Designing a minibinder for a DUF192 domain-containing protein

The target, a DUF192 domain-containing protein from Actinomycetota: MYHWEGYRVRVLNAARGVALADRAGVADTARSRRRGLLGSVSLGEGEGLVLMPCRQVHTFGMRYPIDAVFVDAGWTVVRVVRNLRPQRLSPLVWRARAVLEVPAGTAERTGTAPGDRLLIIPCSPSGGDNGEKVTARGGVPSGDGPRRRRTAGRIIDL

The starting binder: MDLEKIKKFKNEIYEKVEKKLSNFKPKEVIYAFLESILFAIELYLNFPEPLKEAKDENMKAQREELKESGFSDEEVDELAKLYEDIFFGLQ

Predicted structure:
Amino acid sequence: MYHWEGYRVRVLNAARGVALADRAGVADTARSRRRGLLGSVSLGEGEGLVLMPCRQVHTFGMRYPIDAVFVDAGWTVVRVVRNLRPQRLSPLVWRARAVLEVPAGTAERTGTAPGDRLLIIPCSPSGGDNGEKVTARGGVPSGDGPRRRRTAGRIIDL
Amino acid sequence: MDLEKIKKFKNEIYEKVEKKLSNFKPKEVIYAFLESILFAIELYLNFPEPLKEAKDENMKAQREELKESGFSDEEVDELAKLYEDIFFGLQ
Repeated sequence: MYHWEGYRVRVLNAARGVALADRAGVADTARSRRRGLLGSVSLGEGEGLVLMPCRQVHTFGMRYPIDAVFVDAGWTVVRVVRNLRPQRLSPLVWRARAVLEVPAGTAERTGTAPGDRLLIIPCSPSGGDNGEKVTARGGVPSGDGPRRRRTAGRIIDL
Repeated sequence: MDLEKIKKFKNEIYEKVEKKLSNFKPKEVIYAFLESILFAIELYLNFPEPLKEAKDENMKAQREELKESGFSDEEVDELAKLYEDIFFGLQ
């Protein structure tokens, strides 16, 4: 079971007309990025996690594979890592500014590929997403303009 | 975790990475690779045997990404050697 206490978003692949995630968590702090999906037993269909800022992910300590969808600042897909098995480190995707983690097989099922534009839509607080209108613009800012000494907020917090 | 050893090692890594990359990449790329190396060090400190077992697969994937990102074969080889040199320095 995957518990996420932060806010959630729906992630749409506008190029393909499909959802990649219906209620993805958003890990936008150093602590939440380091935790990631650790401690979860599974990641069900429609679930996911957006890590931002982020250019590289890992699956050490996880028990299931994921797909990792890397996007640039404009939320255009720049790399898709399919079936990232447990105990693996993704490549560094230096153009990436965020990563969407979804169940393994999601990218293949949706045809998600580099060049696709994603739309990020805030979820309703009550979680009633059936019939929810899509009104979001493409892309949510990864959201932190220049900060001095922000290495802790991006990839590693030592 | 020995935080003081990690801090000293980070400074040594920064100097080594900058020396290897300064001639052919902008600072943004250099800093991204520094962050990646520090990420890998943290994983090694927590998961040494699994990371060792996955090293070749991880390096293969990283080489492929660099080539697709427009790095030359020579640049890819230099970056891969840098990772290996730093990784062996942790042992």

Every structure and binding outcome here comes from a computed prediction, with nothing measured.

1. Q: Would p.Leu43Phe+p.Ser69Phe tighten or loosen the binder's grip on the target? A: Loosen it greatly, by prediction. Leu43, on binder helix 2, nestles against target His58, Phe60 and Leu89; the bulkier phenylalanine loses Leu89. Phe69, on helix 3, meets target Trp94 more fully than serine does, but the binder shifts and its Glu28 loses a salt bridge to target Arg55. Either mutation could be responsible, and the starting design remains the current lead.

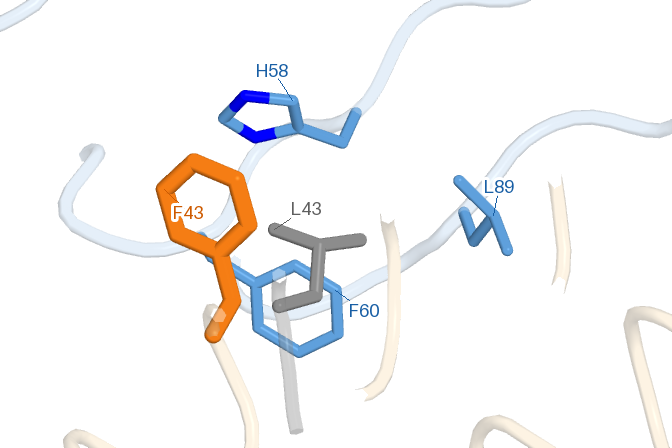
Binder p.Leu43Phe beside target His58, Phe60 and Leu89, with the old side chain in gray, the new one in orange and target residues in blue. Only one of the repeated predictions is pictured each time, with dashes for its possible hydrogen bonds; the text follows the consensus of the predictions, so the two can differ.

2. Q: What does p.Glu35Asn do to affinity for the target? A: It raises the predicted affinity. On binder helix 2, Glu35 rests against target Thr151 with no salt bridge, whereas Asn35 reaches Ile155 and Leu158. A shorter, neutral side chain may sit more comfortably by this hydrophobic end of the target. The candidate becomes the current lead.

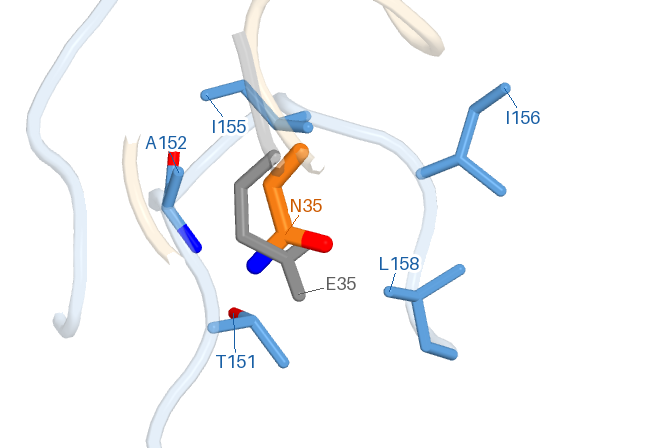
Binder p.Glu35Asn with target Thr151, Ile155 and Leu158.

3. Q: Does p.Ile13Gln+p.Asn35Glu compromise recognition of the target? A: No, predicted recognition improves greatly. The binder repositions, and the restored Glu35 forms a salt bridge with target Arg55. Binder Pro26 gains target Trp94 and binder Phe47 gains His58, though binder Ser36 loses its hydrogen bond to Gln56. Position 13, on helix 1, makes no lasting target contact with either side chain, yet Gln13 is now the only difference from the starting design, so it presumably acts indirectly. This candidate takes over as the current lead.

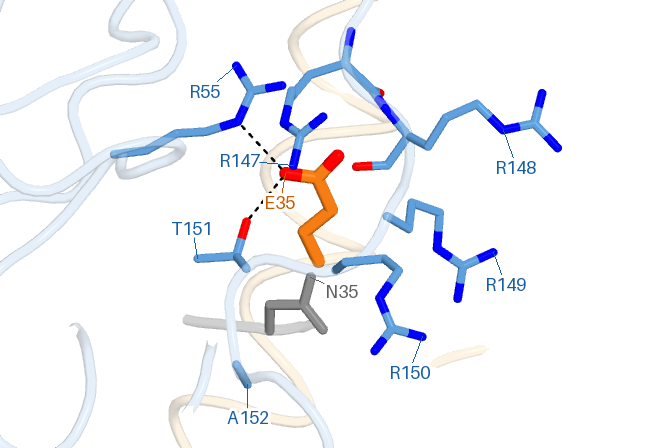
Binder p.Asn35Glu with target Arg55 and the stretch from Arg147 to Ala152.

4. Q: What is the net effect on binding when the current lead acquires p.Lys10Ala? A: No net effect is predicted. Lys10, on binder helix 1, only grazes target Leu158, and alanine gives up even that. So faint a contact seems dispensable. The current lead is kept.

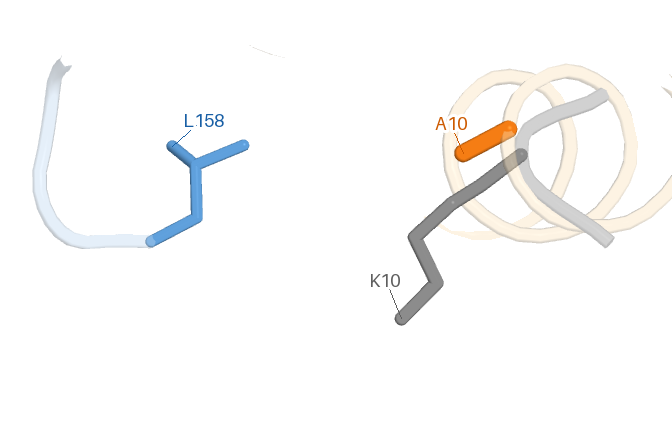
Binder p.Lys10Ala near target Leu158.

5. Q: What happens to binding when the binder carries p.Gln62Tyr? A: Predicted binding stays about level. Gln62, on binder helix 3, lies against target Pro91 and Leu92 and hydrogen-bonds to the Leu92 backbone. Tyrosine keeps the packing without that bond, and binder Phe33 loses touch with Leu92. The ring may make up for these losses, but Gln62 stays.

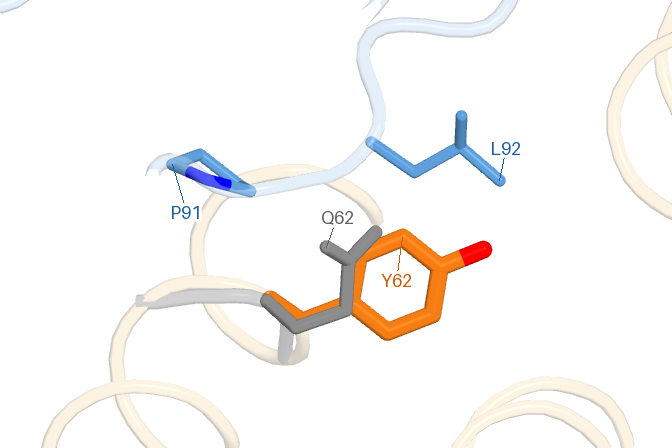
Binder p.Gln62Tyr with target Pro91 and Leu92.

6. Q: In which direction does p.Phe39Tyr+p.Ala61Gly shift affinity? A: Steeply downward, in the model. Phe39, on binder helix 2, leans on target Gln56 and His58. Tyrosine leaves Gln56, hydrogen-bonds to His58 and reaches Leu89, Ile155 and Ile156, while binder Glu42 loses its salt bridge to target Arg34. Position 61 only brushes target Arg79 and Pro91 either way, but glycine may destabilize helix 3. The two effects cannot be separated, and neither mutation is kept.

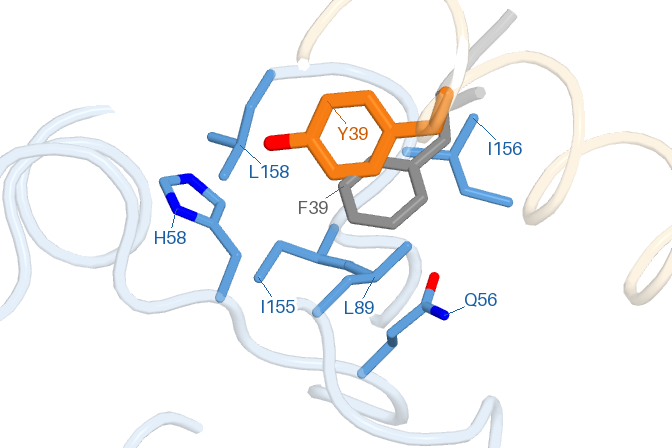
Binder p.Phe39Tyr with target Gln56, His58, Leu89, Ile155 and Ile156, the old binder overlaid on the new pose.

7. Q: Would p.Lys7Leu+p.Leu43Phe tighten or loosen the grip? A: The predicted grip is much looser. Leu7, on binder helix 1, drops the lysine's contact with target Leu158. Phe43 again keeps target His58 and Phe60 but loses Leu89, and the binder moves. Both candidates with Phe43 fare badly, which suggests that the ring fits this site poorly, although it is never tested alone. The current lead stands.

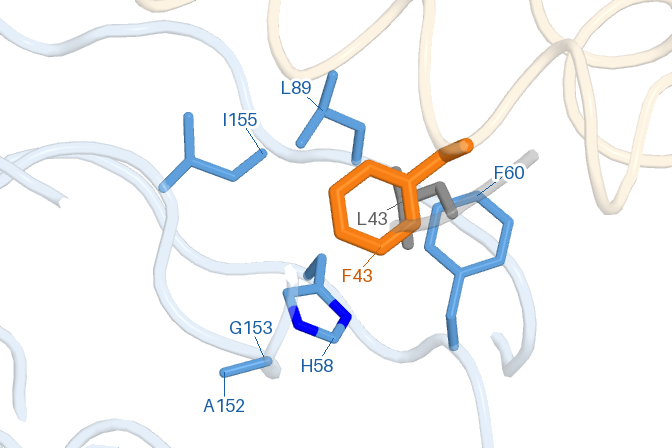
Binder p.Leu43Phe with target His58, Phe60 and Leu89.

8. Q: What does p.Leu3Val+p.Leu51Gln do to affinity? A: It lowers the computed affinity sharply. Position 3, on binder helix 1, has no persistent target contact before or after. Leu51, on helix 3, covers target Phe60, and glutamine abandons it; as the binder shifts, its Ala54 also leaves Phe60. Losing nonpolar cover on that ring is the likelier cause, though Val3 may contribute. Both mutations are dropped.

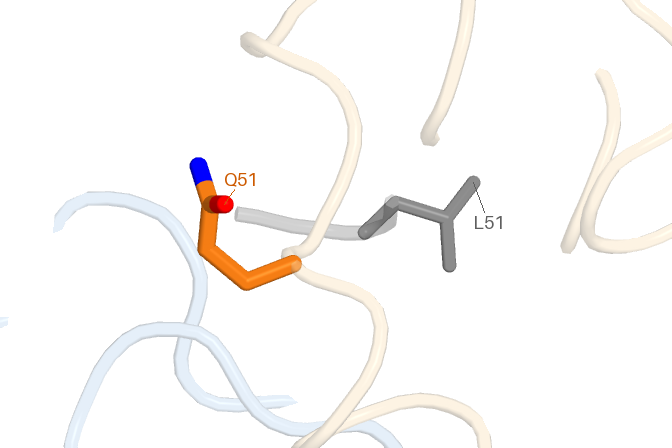
Binder p.Leu51Gln, with the old binder overlaid on the new pose and no target residue near enough to draw.

9. Q: Does p.Ala54Tyr compromise recognition? A: No, modelled recognition is essentially unaffected. Ala54, on binder helix 3, touches target Phe60, while tyrosine lies against Arg88 instead. Binder Phe39 also picks up target Val57 and Leu89. There appears to be room for a large ring here but no advantage, so Ala54 remains.

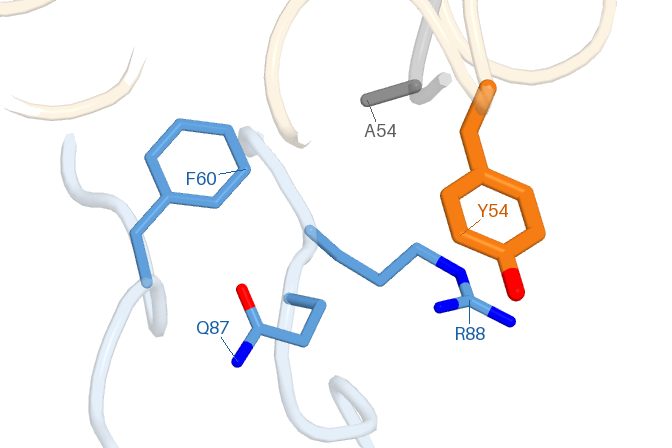
Binder p.Ala54Tyr with target Phe60, Gln87 and Arg88.

10. Q: What is the net effect of p.Phe33Gln+p.Phe71Trp on binding? A: A large net loss is predicted. Phe33, on binder helix 2, presses against target Leu92, which polar glutamine hardly reaches. In a binder loop, Trp71 fails to keep the contact of Phe71 with target Trp94. The binder shifts, and its Glu35 parts from target Arg55. Weaker hydrophobic packing is a plausible cause, with each mutation's share unknown. The current lead is unchanged.

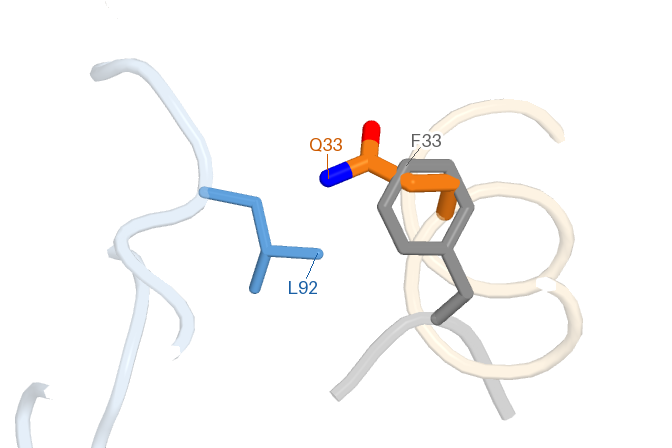
Binder p.Phe33Gln near target Leu92.

11. Q: What happens to binding with p.Leu34Tyr? A: It is expected to hold level. Although position 34 belongs to binder helix 2, neither side chain engages the target consistently, which probably explains the indifference. Leu34 is retained.

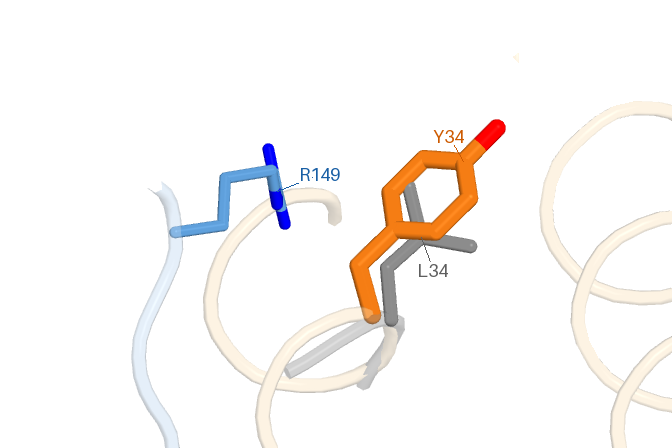
Binder p.Leu34Tyr near target Arg149.

12. Q: Which way does p.Ser36Ala+p.Phe71Leu move affinity? A: Neither way, by prediction. Serine and alanine alike only skim target Leu92 from binder helix 2. Leu71 gives up the loop's contact with target Trp94, while binder Phe39 gains Val57. That loop contact therefore looks dispensable, and its loss alone is unlikely to explain candidate 10. The current lead carries on.

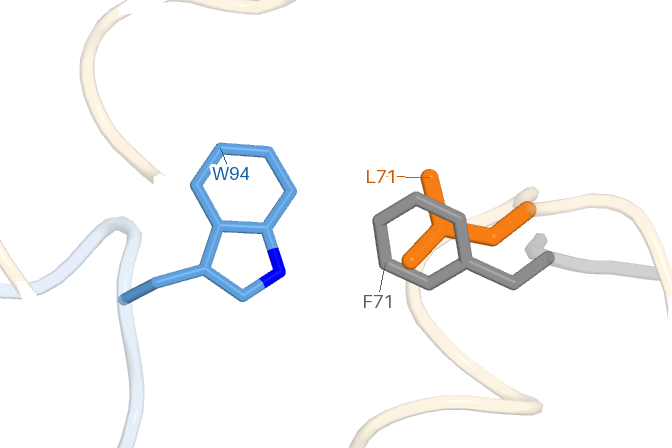
Binder p.Phe71Leu near target Trp94.

13. Q: Would p.Ile41Tyr+p.Tyr83Phe tighten or loosen the grip? A: Loosen it considerably, the model predicts. Ile41, on binder helix 2, sits against target Ile156, a contact that tyrosine loses. On helix 4, Tyr83 hydrogen-bonds to target Gln56 and touches Leu92; phenylalanine lacks the hydroxyl and keeps only a faint contact with Gln56. Either loss could account for the drop, and neither mutation is adopted.

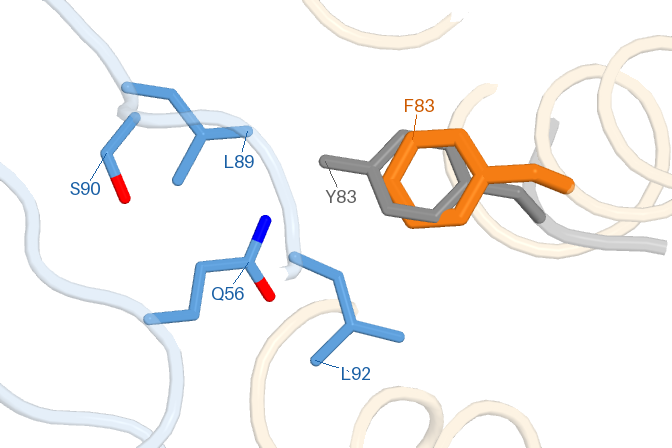
Binder p.Tyr83Phe with target Gln56 and Leu92.

14. Q: What does p.Phe47Tyr do to affinity? A: It leaves predicted affinity about the same. Either ring reaches from this binder loop to target His58 and Phe60. Binder Glu42 exchanges its salt bridge with target Arg34 for contact with Arg154, suggesting that the broken bridge alone does not explain candidate 6. Phe47 stays.

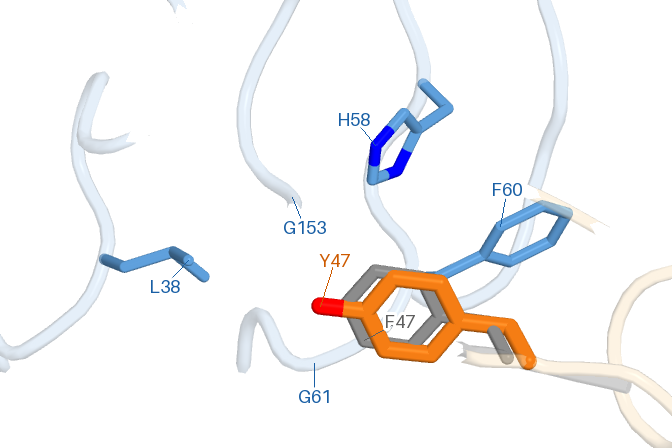
Binder p.Phe47Tyr with target His58 and Phe60.

15. Q: Does p.Phe33Met compromise recognition? A: No, computed recognition holds steady. From binder helix 2, methionine preserves the packing against target Leu92 that glutamine largely loses in candidate 10. The position seems to need nonpolar bulk, with or without a ring. The current lead keeps Phe33.

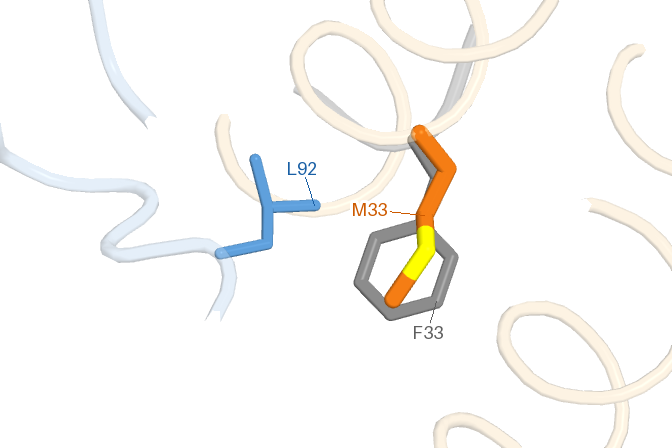
Binder p.Phe33Met with target Leu92.

16. Q: What is the net effect on binding when the current lead takes p.Glu35Asn? A: A large predicted loss. On binder helix 2, neutral asparagine forfeits the salt bridge to target Arg55 and merely brushes Ile155 and Ile156. The binder shifts, and its Pro26 leaves target Trp94. The same mutation helps in candidate 2, where Glu35 has no salt bridge to lose, so its effect probably depends on the pose adopted with Gln13. Glu35 is kept.

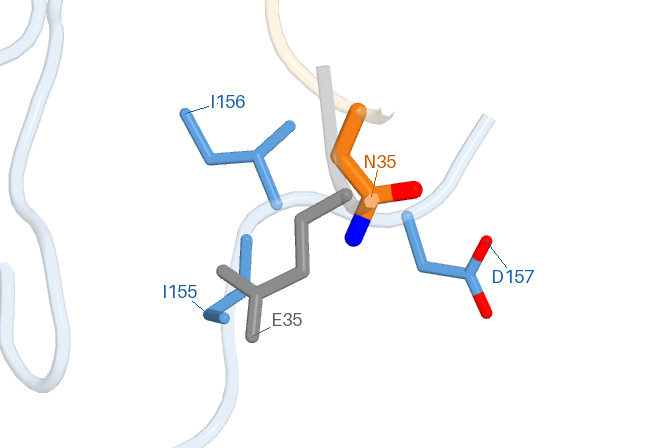
Binder p.Glu35Asn with target Ile155, Ile156 and Asp157, the old binder overlaid on the new pose.

The best design overall is candidate 3, which differs from the start only by p.Ile13Gln and is predicted to bind far better, with a confidently modelled interface: MDLEKIKKFKNEQYEKVEKKLSNFKPKEVIYAFLESILFAIELYLNFPEPLKEAKDENMKAQREELKESGFSDEEVDELAKLYEDIFFGLQ

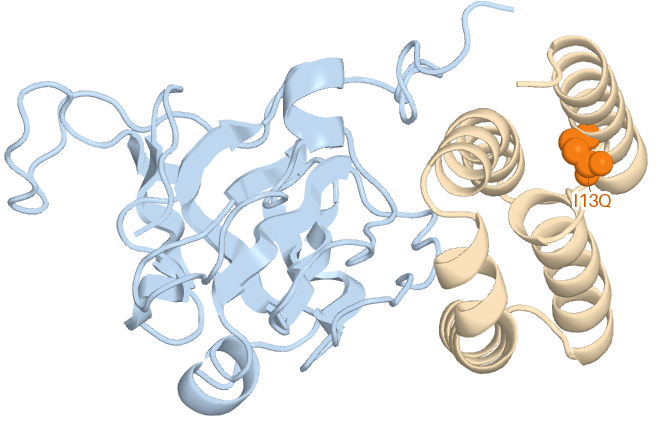
The whole final complex, with the target in pale blue, the binder in pale orange and the side chain that differs from the start as orange spheres.

The predictions favor a binder that covers the target's exposed loops with nonpolar side chains. Binder Leu43, Phe47 and Leu51 gather around target Phe60, and Phe39 meets Gln56 and His58. Position 47 accepts either phenylalanine or tyrosine, and position 33 either phenylalanine or methionine against target Leu92. Binder Ile41 against target Ile156 and the Tyr83 hydroxyl at target Gln56 both look worth keeping. Binder Pro26, Val29 and Ala32 cover target Trp94, though they are not varied here.

The models also favor acidic partners for the target's arginines. The best supported is binder Glu35 at target Arg55, together with Gln13, whose benefit no direct contact explains. Binder Glu28 pairs with target Arg55 and Arg97, Glu57 with Arg88, and Glu65 and Glu68 with Arg79, all untested by mutation.

The clearest thing to avoid, by prediction, is asparagine at binder position 35 once Gln13 is present. Phe43, polar residues at 33 or 51, and the pairs Tyr39 with Gly61 and Tyr41 with Phe83 are also disfavored, though that evidence comes only from combined mutations. Binder positions 10, 34, 36, 54, 62 and 71 each tolerate a substitution with no predicted gain.